Target, a SpoVT-AbrB domain-containing protein from Fictibacillus: MKIEINKKYCNEKGYFYLPAVWREEFSLQSGQAVQFLVDGENIMISKNQNKPKKRIIGKRGMLTIPHHIRMKLNHKLYRIFILQMEEKILLTPIL

Starting antibody Fv: VH: EVQLVESGGGLIQPGGSLRLSCAASGLTDNDGYYSWVRQAPGKGLEWVSVLRLFPRKFYAGSVKGRFTISRDNSKNTLYLQMNSLRAEDTAVYYCARIKSLDDKFVWGQGTTVTVSS VL: DIQMTQSPSSLSASVGDRVTITCRASQSIYNALNWYQQKPGKAPKLLIYAANKSASGVPSRFSGSGSGTDFTLTISSLQPEDFATYYCQQYYSGRQWTFGPGTKVDIK

Computed backbone of the complex, before any changes:
């Protein structure tokens, strides 16, 4: 049971905002480190429990996709899904 | 196929304690969102508690401080420890499991708790 | 807390009728809404998830619609096995699942 956010991720912009409700539920406060996994054409985002970096999530929940990942992406627009039970964010391309 | 079987229900006096169990079978992983949901006689469904990843636990206000959810992954068993029971806790108690990428809700058949003098 | 309401609380209908049940959330829950069917003495059964997607094995006469705060379950042609109580449930907040109070569908 994934939840689709009404907004899309635009790879030309390189960021999107995670709504406050899921930032609170996933303990993803500003400055919390996240990790990015590219899986086929999808991007999976999760809390980084090793916390090597404190500043990935920006003010108002801004999630910036690292440049090296953006360069691997073949699409301009992505759907944003909340995987609430896994506490992850999934980006899937709009074909 | 995942199956859930609740047990441990019974008749108990107010102020008593009872521990419910939910045995899971057919699991392919230890992931999932586990919940207890109850239904008083002739009433609707009421969420009681949830166990999430990184064993975060949440409770309905009516049971907070009295009930404790836990899980034994080695036995694939979910528990609900119920203390300081009240007449309003009388209900059928269901356990449930879901995952975001699995479109199936799995419910047990329920176990009945009666709190009466 | 997200409050869920349902309308009507009960209804009487005949086999073959089109039945519509509504559910309203106190705040936007996007499409994070489930519909369940429950028969006396049985566990709830998932019918619809994500507001409008049918669960596995659910007859096509069951459909869901809506988003945000207003949601509808429709049974296009009521069958004898459809006399039950129907619940909506939000899963927008994973810290609490809030159920609607239920809608009982009885034979007329």
């Amino acid at each position: 049971m994934k939840i689709e956010i009404n907004k899309k991720y635009c790879n030309e912009k390189g960021y999107f905002y995670l709504p406050a409700v899921w930032r609170e539920e996933f303990s993803l406060q500003s400055g919390q480190a996240v990790q990015f996994l590219v899986d086929g054409e999808n991007i999976m985002i999760s809390k980084n429990q090793n916390k090597p970096k404190k500043r990935i999530i920006g003010k108002r929940g801004m999630l910036t996709i690292p440049h090296h990942i953006r360069m691997k992406l073949n699409h301009k627009l992505y759907r944003i899904f909340i995987l609430q039970m896994e506490e992850k964010i999934l980006l899937t391309p709009i074909l | 196929e995942v199956q859930l079987v609740e047990s441990g229900g019974g008749l108990i006096q107010p102020g008593g304690s009872l521990r419910l169990s939910c045995a899971a079978s057919g699991l392919t992983d230890n992931d999932g969102y586990y919940s207890w949901v109850r239904q008083a006689p002739g009433k609707g469904l009421e969420w009681v508690s949830v166990l999430r990843l990184f064993p975060r636990k949440f409770y309905a206000g009516s049971v907070k401080g009295r009930f404790t959810i836990s899980r034994d992954n080695s036995k694939n068993t979910l528990y609900l420890q119920m203390n300081s029971l009240r007449a309003e806790d009388t209900a059928v108690y269901y356990c449930a499991r879901i995952k975001s990428l699995d479109d199936k809700f799995v419910w047990g058949q329920g176990t009945t708790v009666t709190v009466s003098s | 807390d997200i409050q869920m309401t349902q309308s009507p609380s009960s209804l009487s209908a005949s086999v073959g009728d089109r039945v519509t049940i509504t559910c309203r959330a106190s705040q936007s829950i996007y499409n994070a809404l489930n519909w369940y069917q429950q028969k006396p003495g049985k566990a709830p059964k998932l019918l619809i998830y994500a507001a409008n997607k049918s669960a596995s094995g659910v007859p096509s006469r069951f459909s869901g619609s809506g988003s945000g705060t207003d949601f509808t379950l429709t049974i296009s042609s009521l069958q004898p096995e459809d006399f039950a109580t129907y619940y909506c449930q939000q899963y927008y907040s994973g810290r609490q699942w809030t159920f609607g109070p239920g809608t009982k569908v009885d034979i007329k």

The site combines the target's N-terminal residues Met1 to Asn6, a helix bearing Val21, Trp22 and Glu25, and the stretch from Leu83 to Glu87. Binder residues are marked heavy or light and numbered sequentially along each chain; unmarked residues belong to the target. All structures and binding outcomes here are computer predictions, not measurements. Each candidate is built on, and compared with, the best design so far, called the reference.

Will light Y30N and R95K let the binder engage the target more strongly in the prediction?

Result: No, about as strongly as modelled before, so the reference stays. The binder adopts a different pose. Light Asn30 hydrogen-bonds to Gln32, whereas the tyrosine lay against Ile5 and Asn6. Light Lys95 gives up the arginine's contacts with Glu24 and Glu25 and only grazes Glu87.

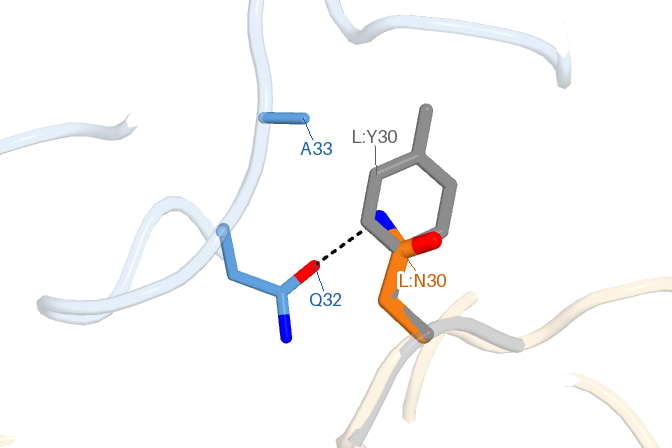
Light Y30N near Gln32 and Ala33, with the old binder overlaid on the new pose (old side chain gray, new orange, target residues blue). In every panel, a dashed line is a polar contact in that particular model; only those that persist from model to model count as bonds in the text.

Is the heavy R52L, R56P and S100R candidate expected to bind worse?

Result: Yes, worse in the prediction, and it is dropped. In the reference, heavy Arg52 forms salt bridges with Glu25 and Glu87, heavy Arg56 also pairs with Glu87, and heavy Ser100 hydrogen-bonds to Lys2 and Glu86. Removing those charge pairs plausibly hurts, but the candidate cannot be placed reliably, so its contacts are unknown.

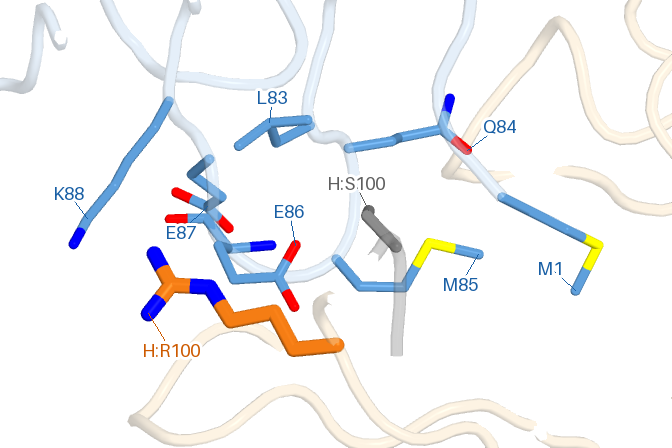
Heavy S100R, overlaid on the earlier pose, near Met1 and Leu83 to Lys88.

True or false: with heavy R52G and light Y92W, predicted binding is less tight than the reference's.

Result: True, it is predicted to bind less tightly, and neither replacement stays. Glycine cannot make heavy Arg52's salt bridges, and tryptophan adds bulk where light Tyr92 meets Val21 and Trp22. Either could matter, but no dependable pose emerges to explain the loss.

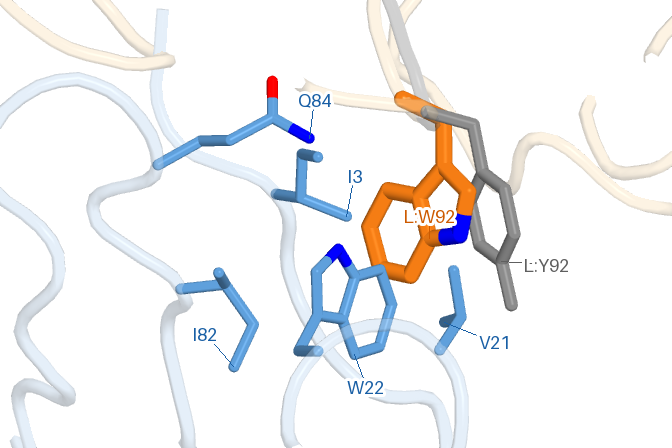
Light Y92W, overlaid on the earlier pose, near Val21, Trp22 and Gln84.

Will heavy F54P and I98E strengthen modelled engagement of the target?

Result: Yes, modelled engagement is stronger, and this becomes the reference. Heavy Ile98 rested against Met1 and Met85; the glutamate hydrogen-bonds to the Met1 backbone. A carboxylate may suit the amino group at the start of the target chain. Heavy Phe54 had only marginal contacts and the proline makes no consistent ones, though the two replacements' effects cannot be separated.

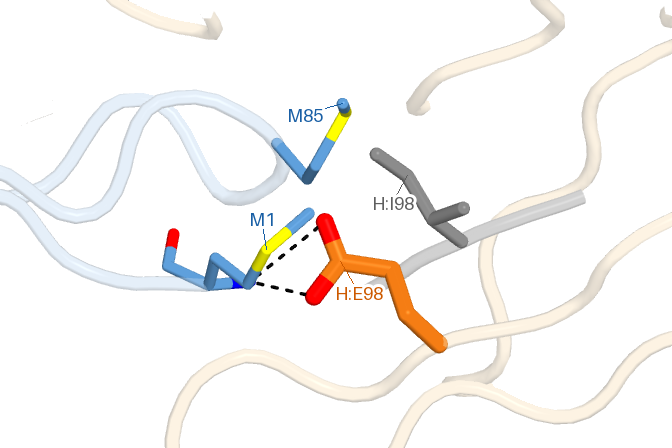
Heavy I98E beside Met1 and Met85.

Is the light W97Y candidate predicted to bind worse?

Result: No, it is predicted to bind better and becomes the reference. Both rings lie against Met85. Heavy Glu98 now touches Met85 too, while heavy Leu53 loses contact with Glu86. This lone replacement earns the credit, perhaps because a smaller ring lets its neighbours settle around the methionine.

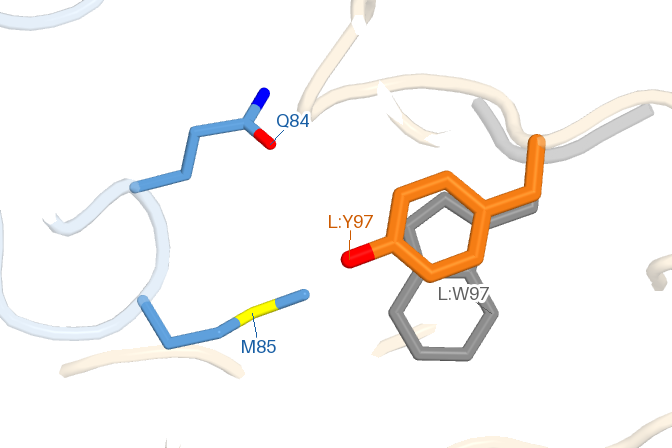
Light W97Y beside Gln84 and Met85.

True or false: heavy Y33F and L101R loosen computed binding relative to the reference.

Result: True, computed binding is less tight, and the reference stands. Heavy Phe33 preserves the packing against Met85 and Glu86. Heavy Arg101 gains a salt bridge with Glu86 but loses the leucine's Leu83 contact and backbone hydrogen bonds to Lys2 and Glu86. Neighbouring heavy Ser100 also loses bonds. The new charge pair apparently does not repay these losses.

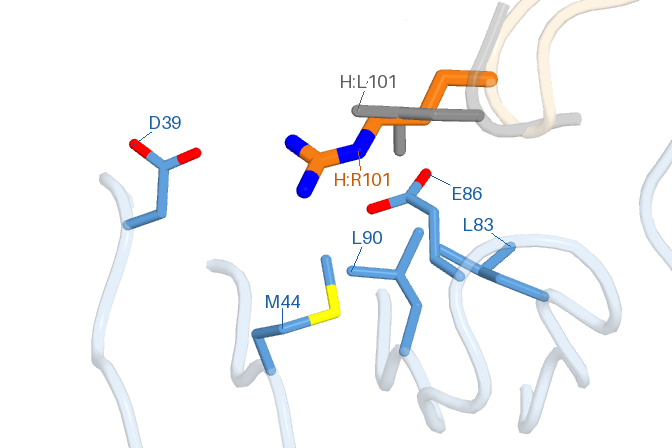
Heavy L101R among Met44, Leu83, Glu86 and Leu90.

Will heavy R56E and S100T give stronger predicted engagement?

Result: No, predicted engagement is weaker, and both are discarded. Heavy Glu56 puts a negative charge beside Glu87, where arginine made a salt bridge, so repulsion is likely. Heavy Thr100 keeps the backbone pairing with Lys2 but lacks serine's hydrogen bonds to Met1 and Glu86. Either change could contribute.

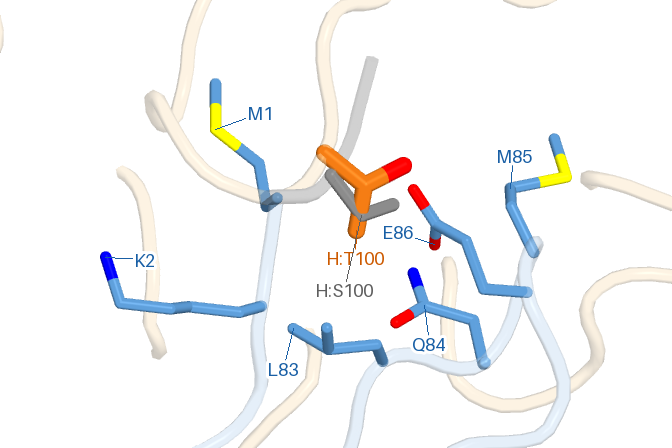
Heavy S100T near Met1, Lys2, Leu83 and Glu86.

Is the light Y30F candidate expected to bind worse?

Result: No, it is expected to bind about equally, and the reference keeps its tyrosine. Phenylalanine retains the Ile5 contact and also reaches Trp22, suggesting that the hydroxyl contributes little here.

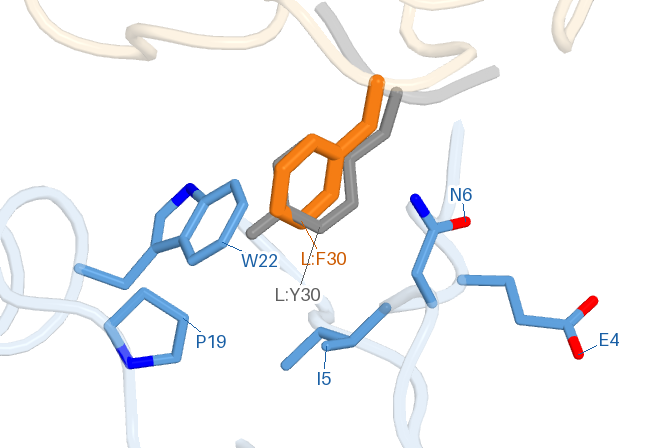
Light Y30F near Ile5, Asn6 and Trp22.

True or false: the heavy R52F and light Y49N candidate is modelled to bind less tightly than the reference.

Result: True, modelled binding is less tight, and it is set aside. Heavy Phe52 still touches Met85 but forfeits the salt bridges to Glu25 and Glu87 and a hydrogen bond to the Gln84 backbone. Light Asn49 scarcely reaches Met1, which the tyrosine ring lay against. Lost charge pairing and lost packing may both count.

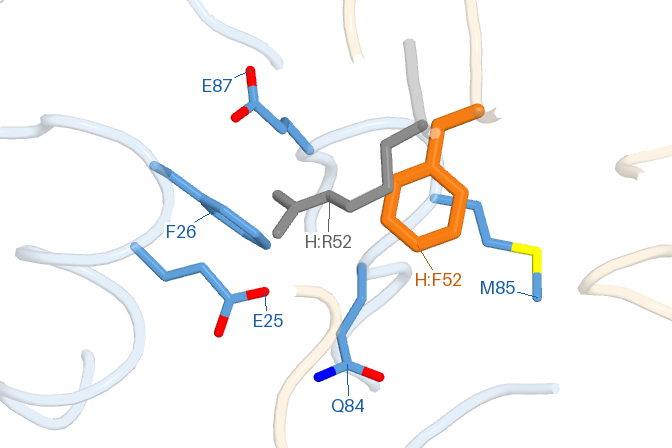
Heavy R52F near Glu25, Gln84, Met85 and Glu87.

Will heavy D103S with light Y30R and Y91R strengthen computed engagement?

Result: No, computed engagement is weaker, and none is kept. The pose changes. Heavy Ser103 loses the aspartate's hold on Met1 and Lys2, and light Arg91 loses the tyrosine's contacts with Met1, Ile3 and Gln84. Light Arg30 leaves Ile5 and hydrogen-bonds to Asn48 and Asn50, but sits near positively charged Lys54. Losing the N-terminal contacts is a plausible cause.

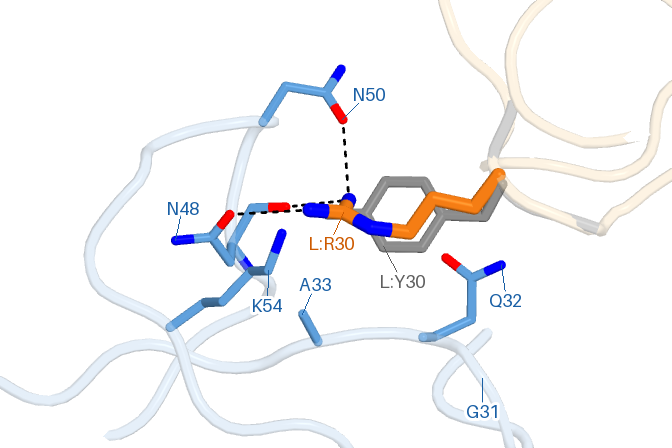
Light Y30R near Gln32, Asn48, Asn50 and Lys54, with the old binder overlaid on the new pose.

Is the heavy F105S and light N31I candidate predicted to bind worse?

Result: Yes, predicted binding is worse, so the reference remains. Light Ile31 gains packing against Ile3, and heavy position 105 only brushes Met1 before and after. These direct contacts do not explain the decline. It may be indirect, since hydrogen bonds from heavy Glu98 to Met1 and heavy Leu101 to Lys2 disappear.

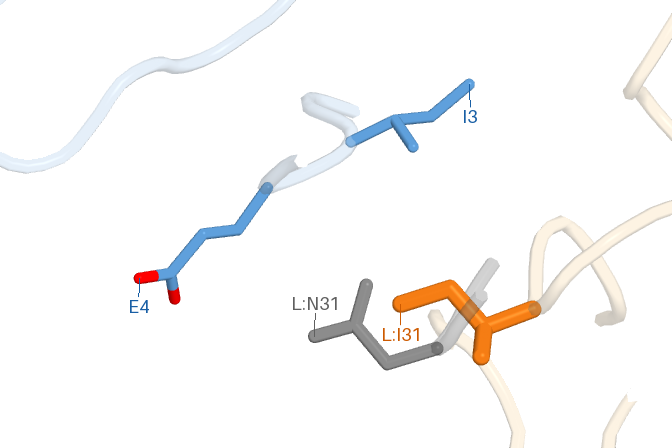
Light N31I beside Ile3 and Glu4.

True or false: heavy K104R with light Y91M and R95G is expected to bind less tightly than the reference.

Result: True, it is expected to bind far less tightly and is dropped. Light Met91 keeps Met1 but loses the tyrosine's contacts with Ile3 and Gln84, and light Gly95 no longer touches Glu25. Heavy position 104 makes little contact either way. Heavy Ser100 and Leu101 also lose their backbone bonds to Lys2, suggesting a disturbance that spreads across both chains.

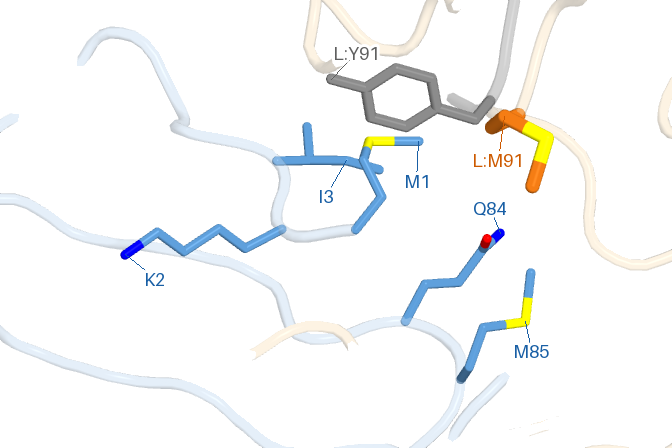
Light Y91M near Met1, Ile3 and Gln84.

Will heavy Y33G, L101Y and D103N let the modelled binder engage more strongly?

Result: Yes, more strongly in the prediction, and all three enter the reference. Heavy Tyr101 keeps the backbone bonds to Lys2 and Glu86 and extends its packing from Leu83 to Met44 and Leu90, a hydrophobic patch that should suit a ring. Heavy Asn103 gives up the Lys2 salt bridge but still bonds to that residue's backbone. Heavy Gly33 sheds most of the tyrosine's contact with Met85 and Glu86. No single replacement can be credited.

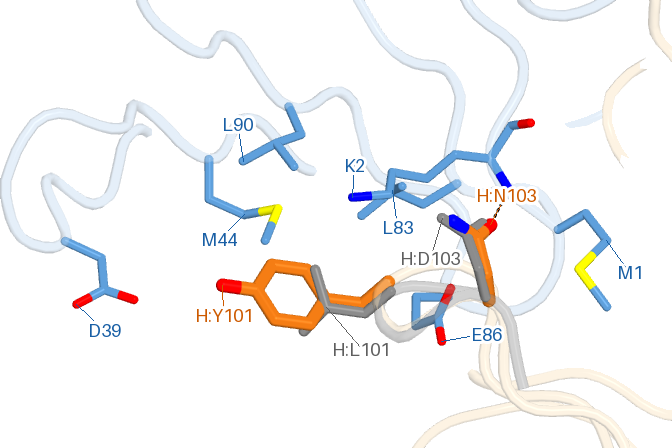
Heavy L101Y and D103N near Lys2, Met44, Leu83 and Leu90.

Is the candidate with heavy S100R, heavy K104Y and light Y92N computed to bind worse?

Result: Yes, computed binding is far worse, and it is discarded. Heavy Arg100 forms a salt bridge with Glu86 but loses serine's hydrogen bonds to Met1, Lys2 and Met85, possibly because it is too large. Light Asn92 keeps the backbone bond to Gln84 while losing Val21 and Trp22. Heavy position 104 stays peripheral.

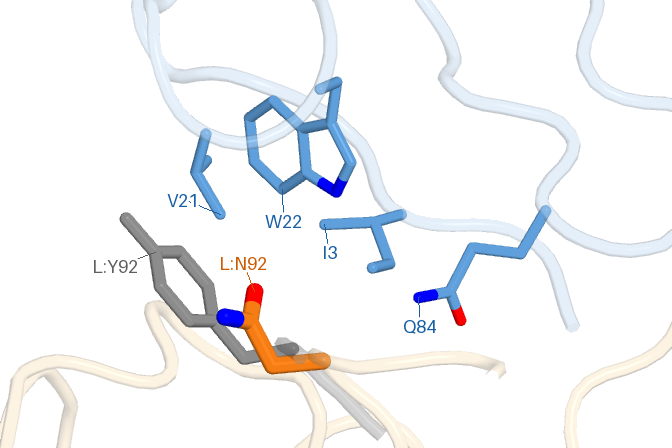
Light Y92N near Val21, Trp22 and Gln84.

True or false: the heavy R52K and F105V candidate is predicted to bind less tightly than the reference.

Result: False; it is predicted to bind more tightly and becomes the reference. Heavy Lys52 keeps the Glu87 salt bridge and the bond to the Gln84 backbone, and adds one to the Gln84 side chain. It releases Glu25, which gains a hydrogen bond from light Ser93. Heavy Val105 touches Met1, as phenylalanine did. Lysine may fit this polar spot better, but the valine could also contribute.

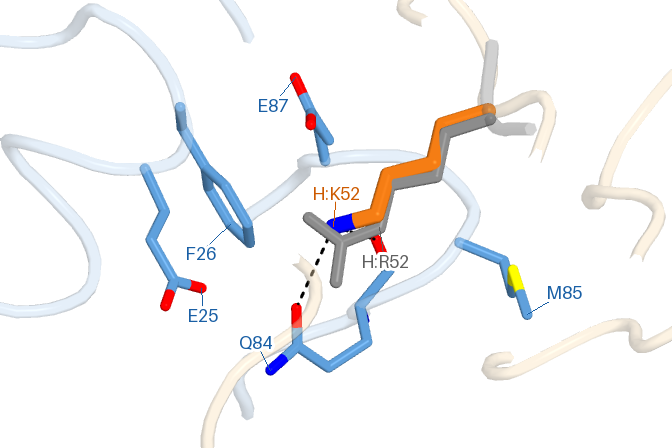
Heavy R52K near Glu25, Gln84, Met85 and Glu87.

This last candidate is the best overall, carrying heavy Y33G, R52K, F54P, I98E, L101Y, D103N and F105V, plus light W97Y. It is predicted to bind far better than the starting design, with a confidently modelled interface.

Final design: VH: EVQLVESGGGLIQPGGSLRLSCAASGLTDNDGGYSWVRQAPGKGLEWVSVLKLPPRKFYAGSVKGRFTISRDNSKNTLYLQMNSLRAEDTAVYYCAREKSYDNKVVWGQGTTVTVSS VL: DIQMTQSPSSLSASVGDRVTITCRASQSIYNALNWYQQKPGKAPKLLIYAANKSASGVPSRFSGSGSGTDFTLTISSLQPEDFATYYCQQYYSGRQYTFGPGTKVDIK

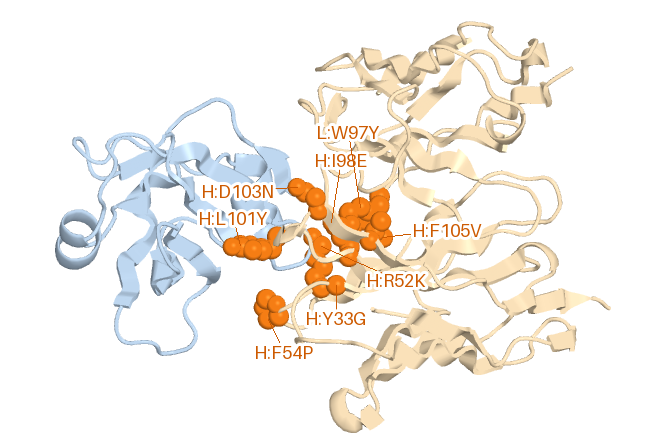
The whole final complex, with the target pale blue, the binder pale orange and side chains that differ from the start as orange spheres.

The predictions favor a binder that surrounds the target's N-terminus and the Leu83 to Glu87 stretch, although most evidence comes from grouped replacements. In the heavy chain, they favor glutamate at 98 for the Met1 backbone, a small serine at 100, an aromatic ring at 101 for Met44, Leu83 and Leu90, and a side chain at 103 that can bond to the Lys2 backbone. Heavy 52 and 56 fare best with positive charges facing Glu87. In the light chain, tyrosines are favored at 49 and 91 around Met1, at 92 against Val21 and Trp22, and at 97 against Met85, while position 30 accepts tyrosine or phenylalanine.

The predictions disfavor removing or reversing the charges at heavy 52 and 56, enlarging heavy Ser100, and replacing light Tyr91 or Tyr92. They also disfavor gaining a salt bridge to Glu86 at the expense of the backbone hydrogen bonds that hold Met1 and Lys2.